User: The target is isopentenyl-diphosphate delta-isomerase from Candidatus Beckwithbacteria.

Target sequence: MQQDLISLNDQVILVNKKDQILGIANKLQAHLGSAQLHRAVSVQIFNSKQELLIQQRSKDKMLFPLLWANTVCTDVRPYENYLQAANRRLKEEFGLQADLTPQFKFYYTAPSGSRAAEKEIDQVFSGRTDHRPQPNPKEIQAWQYLSLKQLKTAPLNYAPWFKLILKKMLSSAIFKA

Starting minibinder: MLKIEVEVDGKKYVLVGKVLNGKYLILKVPNPKGTYEEVVIPYDKNLSKEEIEKEVKELLKKFLEGYEKQ

Computed backbone of the complex, before any changes:
């Protein structure tokens, strides 16, 4: 078994519903069948107009291609905590940095096609920046800013986790301006 | 319970690790805010003590860099 940190980039942290570490698994394997519960993050970046940076997932994504989602999300790698994974992916997909605040954590599961699924403890972060996004074209098909109010009625197909996160944001006093 | 001693940037650390199921090393690593966090890596029983210490040193270095907001 390789212990090079680069070789761990394809692994996820397996956890129970109390977020206690059970082990490590290959990322693709963890999403097969009914999936294995693992750590993930979801990041919401707002501009000074309180509009959320959303992305349309690239057509080349293995899971949920072309659906609209929050700013970024990713699985947590074995050597990372939640915040480190959030910062890493924000930089990788949008070239952005922001002070990220943990907001809430939730259990999430959804099928992805007939042979794959997501099963996650998802730590949700928010942050703010007016810096211009530098989207990675291999990851992101399109991007835009929309207020939470606009997101309620936009004619966009949302990823399943983003539907849940959006519902929670719309019901939370912290996000209601 | 394993005690693993490493030096990063001139500072000596004594880390406590636990082998889970003979397959994973769970380490309590200090962060710059004065608390401890658990990280996990594969455990390879075939590595020497010195090889394990080298891997833990690299892990700790990467973990601490993640807190610097570079």
């Amino acid at each position: 078994m390789q212990q090079d940190l680069i070789s761990l980039n394809d692994q996820v942290i397996l956890v129970n519903k109390k977020d206690q570490i059970l082990g490590i698994a290959n990322k693709l394997q963890a999403h097969l069948g009914s999936a294995q519960l693992h750590r993930a993050v979801s990041v919401q970046i707002f501009n000074s107009k309180q509009e959320l940076l959303i992305q349309q997932r690239s057509k080349d994504k293995m899971l949920f291609p072309l659906l609209w989602a929050n700013t970024v999300c990713t699985d947590v790698r074995p050597y990372e905590n939640y915040l480190q994974a959030a910062n890493r992916r924000l930089k990788e997909e949008f070239g952005l940095q922001a002070d990220l605040t943990p907001q809430f954590k939730f259990y999430y599961t959804a099928p992805s096609g007939s042979r794959a699924a997501e099963k996650e403890i998802d730590q949700v972060f928010s942050g703010r920046t007016d810096h211009r996004p530098q989207p990675n074209p291999k990851e992101i098909q399109a991007w835009q800013y929309l207020s939470l109010k606009q997101l309620k009625t936009a004619p966009l197909n949302y990823a399943p986790w983003f539907k849940l996160i959006l519902k929670k944001m719309l019901s939370s006093a912290i996000f209601k301006a | 319970m394993l005690k693993i001693e490493v030096e990063v940037d001139g500072k000596k650390y004594v880390l406590v690790g636990k082998v889970l199921n003979g397959k994973y090393l769970i380490l309590k690593v200090p962060n710059p805010k004065g608390t401890y966090e658990e990280v996990v890596i594969p455990y390879d029983k075939n590595l020497s003590k010195e090889e394990i210490e080298k891997e833990v040193k690299e892990l700790l270095k990467k973990f601490l860099e993640g807190y610097e907001k570079q």

Advisor: Every structure and effect described here comes from a computational prediction, with no binding measurements behind it.

User: The first step makes two binder mutations, Y24R and E55K. Y24, on strand 3, lies against the target's G23 and I24 and hydrogen-bonds to the I24 backbone. E55, on the helix, contacts target Q3. What happens?

Advisor: Predicted binding is much weaker, and the starting design remains the parent. The model cannot place the mutant on the target with confidence, so there are no new contacts to interpret. Losing the tyrosine's packing and hydrogen bond could be responsible, but this step cannot separate the two mutations.

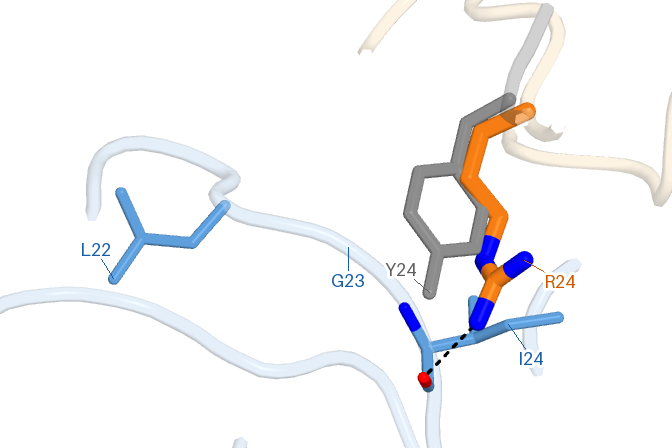
Y24R beside target L22, G23 and I24, with the old side chain gray, the new one orange and target residues blue. In every panel, a dashed line is a polar contact in that particular model; only those that persist from model to model count as bonds in the text.

User: What about K69R? This loop lysine has no consistent contact with the target.

Advisor: Predicted binding is essentially unchanged, so the parent stays. R69 forms a backbone hydrogen bond to target Q97, which apparently adds little.

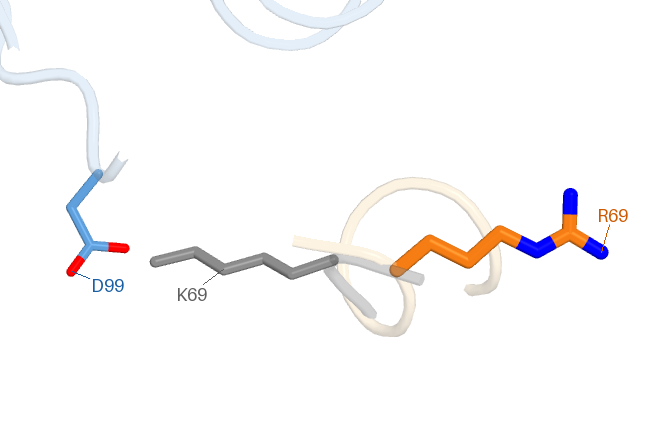
K69R with target D99.

User: Next come E37D and K69N together. E37, on strand 4, hydrogen-bonds to target N81, while K69 has no lasting partner.

Advisor: The pair comes out ahead in the prediction, and this design becomes the parent. D37 keeps the hydrogen bond and also packs against N81, so the shorter acid may fit more snugly. N69 makes a backbone hydrogen bond to Q97. Arginine made that bond without benefit, which hints at D37, but neither mutation is tested alone.

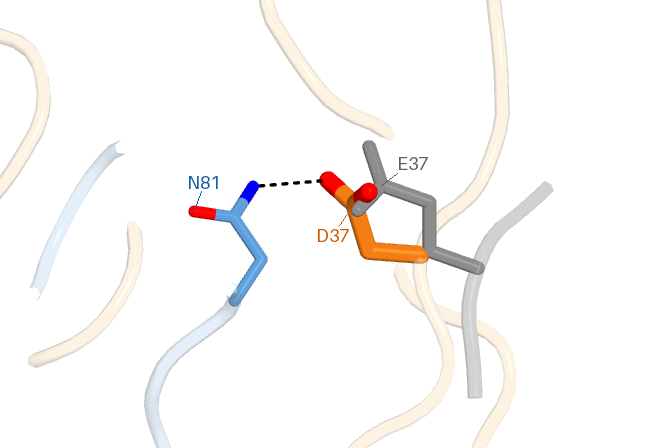
E37D next to target N81.

User: And L59F with F63Y, both on the helix? L59 rests on target Y79, and F63 packs against Q84 and makes a backbone hydrogen bond to it.

Advisor: Predicted binding is reduced, and both are dropped. F59 still meets Y79, and Y63 keeps the Q84 contacts while adding a hydrogen bond to N81. Elsewhere, binder V40 loses its packing on target P78, and its backbone hydrogen bond moves from P78 to Y79. Binder I41 gains contact with Y79 as K62 loses it. The extra bulk may shift strand 4 out of its preferred position.

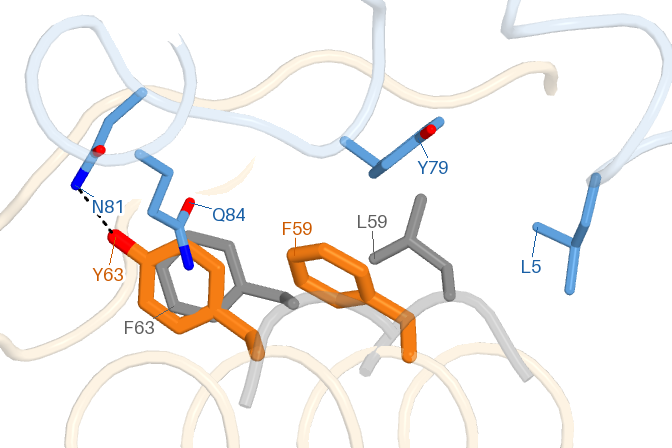
L59F and F63Y among target L5, Y79, N81 and Q84.

User: How do I26L and E38K fare? I26, on strand 3, packs against target I21. E38, on strand 4, only grazes the target's I21 and R39.

Advisor: They come out behind in the prediction and are not kept. L26 and K38 each just brush I21. Leucine branches farther from the backbone than isoleucine and may fit this spot less well, though the charge reversal at 38 could also contribute.

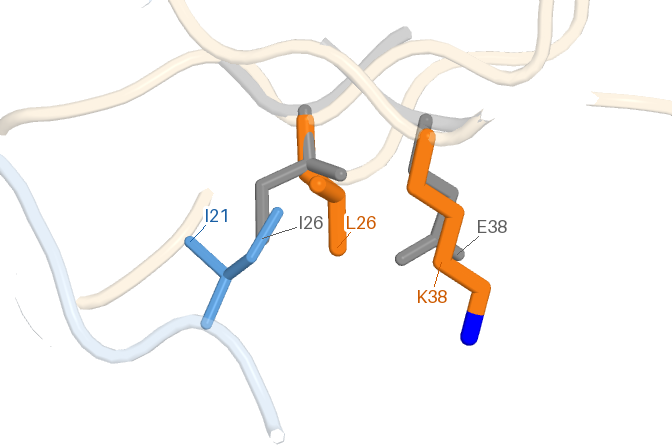
I26L and E38K near target I21.

User: What does V39L do? This strand 4 valine sits against target Y79.

Advisor: Predicted binding is stronger, and L39 joins the parent. The leucine also packs on Y79, while binder P42 loses contact with target L8. A longer hydrophobic side chain may cover the aromatic ring better, although the contacts alone do not establish that.

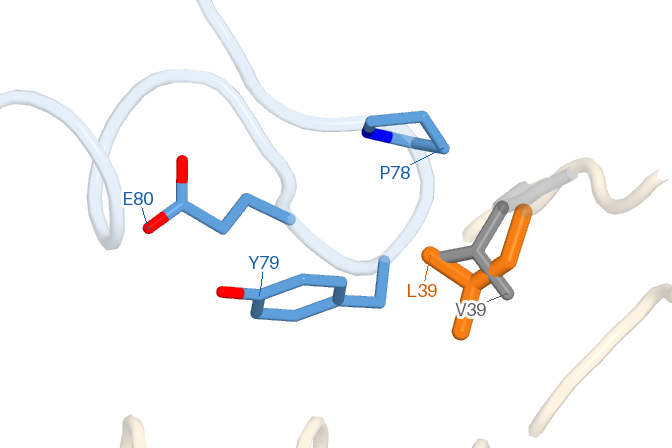
V39L alongside target P78, Y79 and E80.

User: Its neighbor changes next, with V40M. V40 packs against the target's I13, I21, I24 and P78, and shares a backbone hydrogen bond with P78.

Advisor: That is computed to be highly unfavorable, so valine stays. No reliable bound arrangement emerges. Valine is compact and well suited to a strand, and the longer methionine probably cannot fit among these hydrophobic residues while keeping the backbones paired.

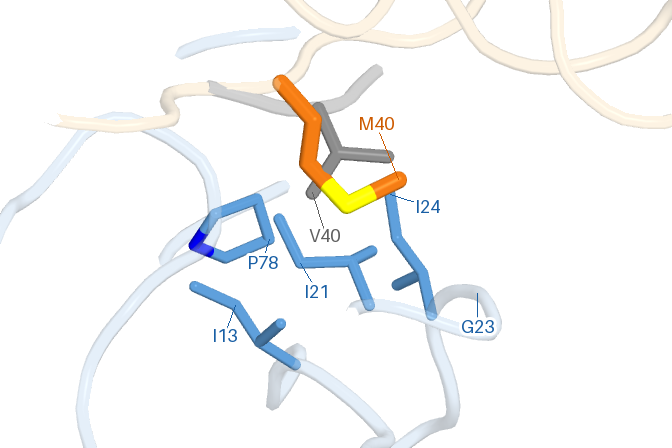
V40M with target I13, I21, G23, I24 and P78.

User: What about Y67A? In the parent, this helix tyrosine hydrogen-bonds to target N81 and packs on Q84.

Advisor: Predicted binding is about the same, and the parent is retained. A67 loses the hydrogen bond and hardly reaches Q84. The tyrosine's contacts seem dispensable, perhaps because binder D37 and F63 also engage those two residues.

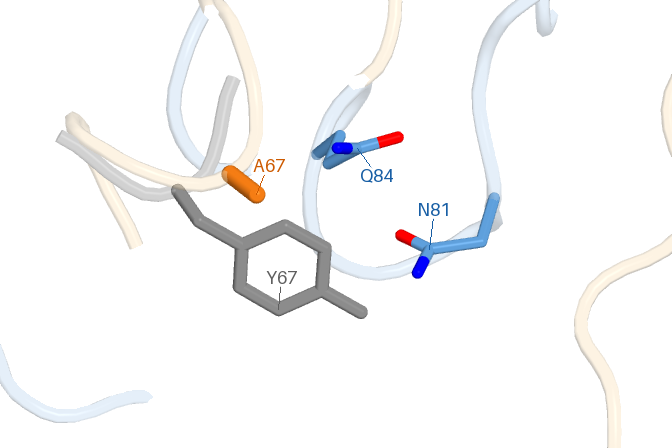
Y67A near target N81 and Q84.

User: Now Y24V, which replaces the tyrosine that covers target G23 and I24 and bonds to the I24 backbone.

Advisor: This design comes out far behind in the prediction and is discarded. V24 still packs on both residues, but the hydrogen bond is gone. Binder V40 also loses contact with I24, and Y67 with Q84. New contacts, from binder E38 to I21 and from P42 and L59 to L8, do not compensate. Tyrosine probably supplies both a broad surface over the glycine and a polar anchor, and neither valine nor arginine reproduces its ring and hydroxyl.

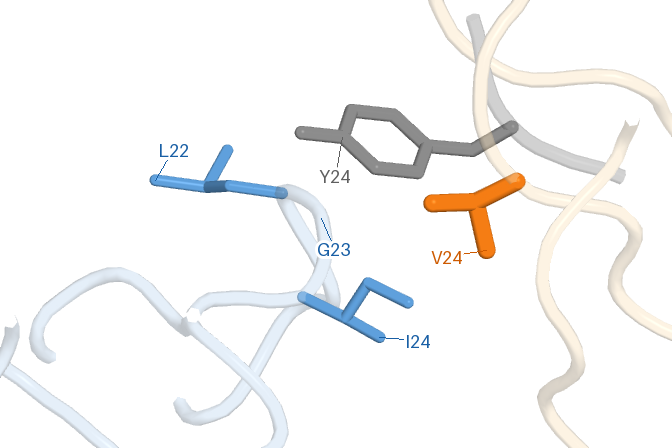
Y24V against target L22, G23 and I24.

User: And L47P? This loop leucine packs on the target's M1.

Advisor: Predicted binding is weaker, so L47 is kept. Proline has no stable contact with the target. The cost may come from losing the hydrophobic contact with M1, from restricting the loop's backbone, or both.

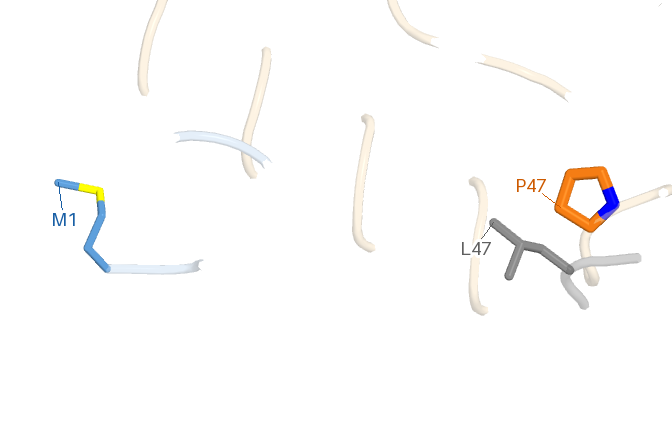
L47P near target M1.

User: What follows from I41Q? I41, on strand 4, makes only glancing contact with target L8.

Advisor: Predicted binding is improved, and Q41 is carried into the parent. The glutamine lightly touches target L5 instead. So faint a contact does not explain the gain, though a polar side chain may suit a position that buries little against the target.

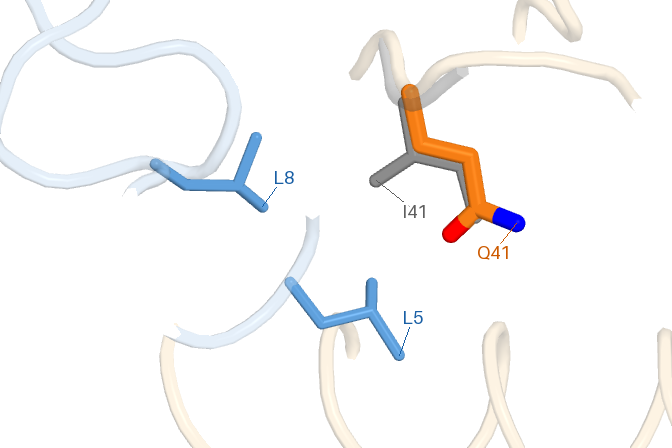
I41Q with target L5 and L8.

User: Then there is E55K by itself. In the current parent, E55 packs on target L5.

Advisor: The prediction shows no real difference, and the parent keeps E55. K55 forms a salt bridge with target D4 in place of the L5 contact. Such pairs often add little when they must compete with water. This also suggests that Y24R drove the large loss in the first step, although the parent has changed since.

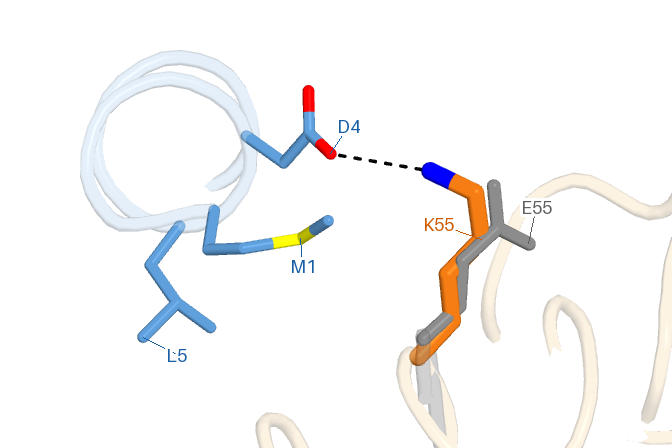
E55K near target M1, D4 and L5.

User: What about L2M, on strand 1, where the leucine has no regular contact with the target?

Advisor: Predicted binding is effectively unchanged, and the mutation is not adopted. M2 makes no lasting contact either, so this is probably a conservative swap away from the interface.

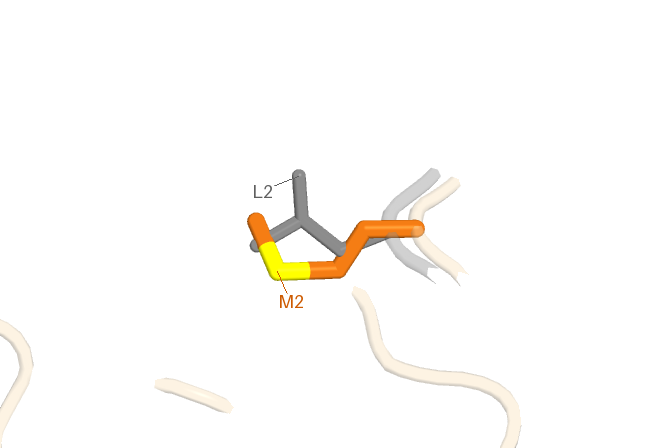
L2M, with no target residue close enough to be drawn.

User: And D44S? This loop aspartate just skims target M1.

Advisor: It comes out about level in the prediction, leaving the parent as it is. S44 has no persistent target contact, which suggests that the light touch on M1 contributes little.

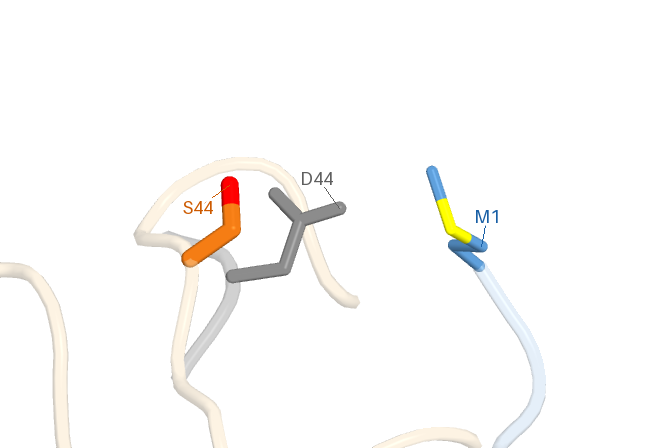
D44S near target M1.

User: How about Y67G, which removes the side chain that bonds to target N81 and rests on Q84?

Advisor: Predicted binding is much the same, and Y67 stays. G67 only brushes Q84, while binder E38 now packs on target I21. As with alanine, the interface appears to manage without this tyrosine, even though glycine usually suits a helix poorly.

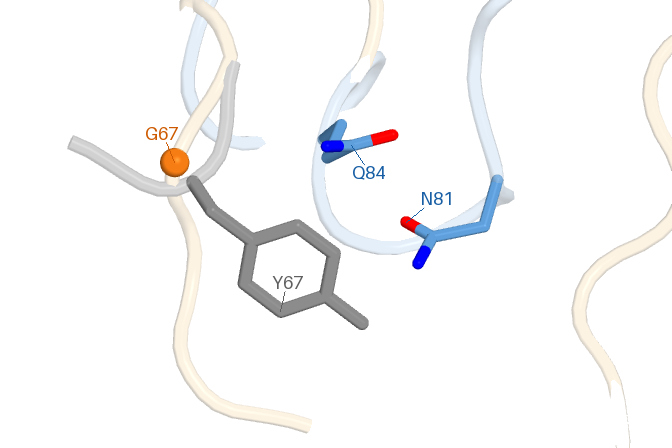
Y67G near target N81 and Q84.

User: Which design is best overall?

Advisor: The one carrying E37D, V39L, I41Q and K69N. Its predicted binding is much stronger than the starting design's, and its interface is modelled with confidence.

Final sequence: MLKIEVEVDGKKYVLVGKVLNGKYLILKVPNPKGTYDELVQPYDKNLSKEEIEKEVKELLKKFLEGYENQ

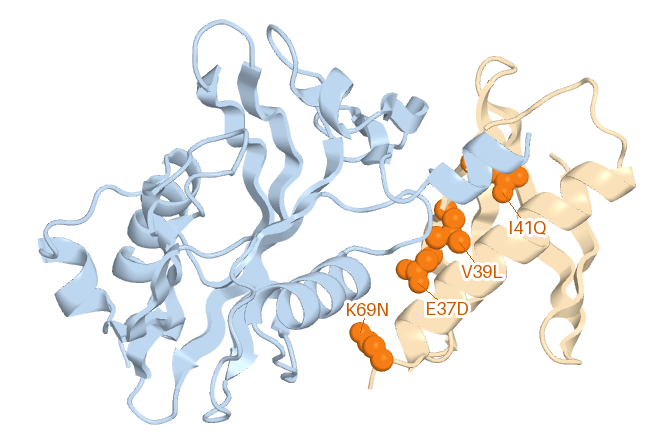
The final complex, with the target pale blue, the binder pale orange and the side chains that differ from the start as orange spheres.

User: So what does this target want from a binder?

Advisor: The predictions favor two anchors above all. One is a compact valine at binder position 40, fitted among target I13, I21, I24 and P78 and paired with the P78 backbone. The other is tyrosine at 24, covering target G23 and I24 and hydrogen-bonding to the I24 backbone.

Around them, the predictions favor leucine at 39 against target Y79, polar glutamine at 41 and leucine in the loop at 47. Aspartate at 37, facing target N81, is favored together with asparagine at 69. The best design also keeps I26 on target I21, L59 on Y79 and F63 on Q84, though these are only changed in pairs. Binder L20 packs on target L22 but is untested.

The changes to avoid, by these predictions, are methionine at 40, loss of the tyrosine at 24, proline at 47, added bulk at 59 and 63 together, and I26L with E38K. Positions 2, 44, 55 and 67 tolerate the single mutations tried, and an extra hydrogen bond or salt bridge does not by itself ensure stronger predicted binding.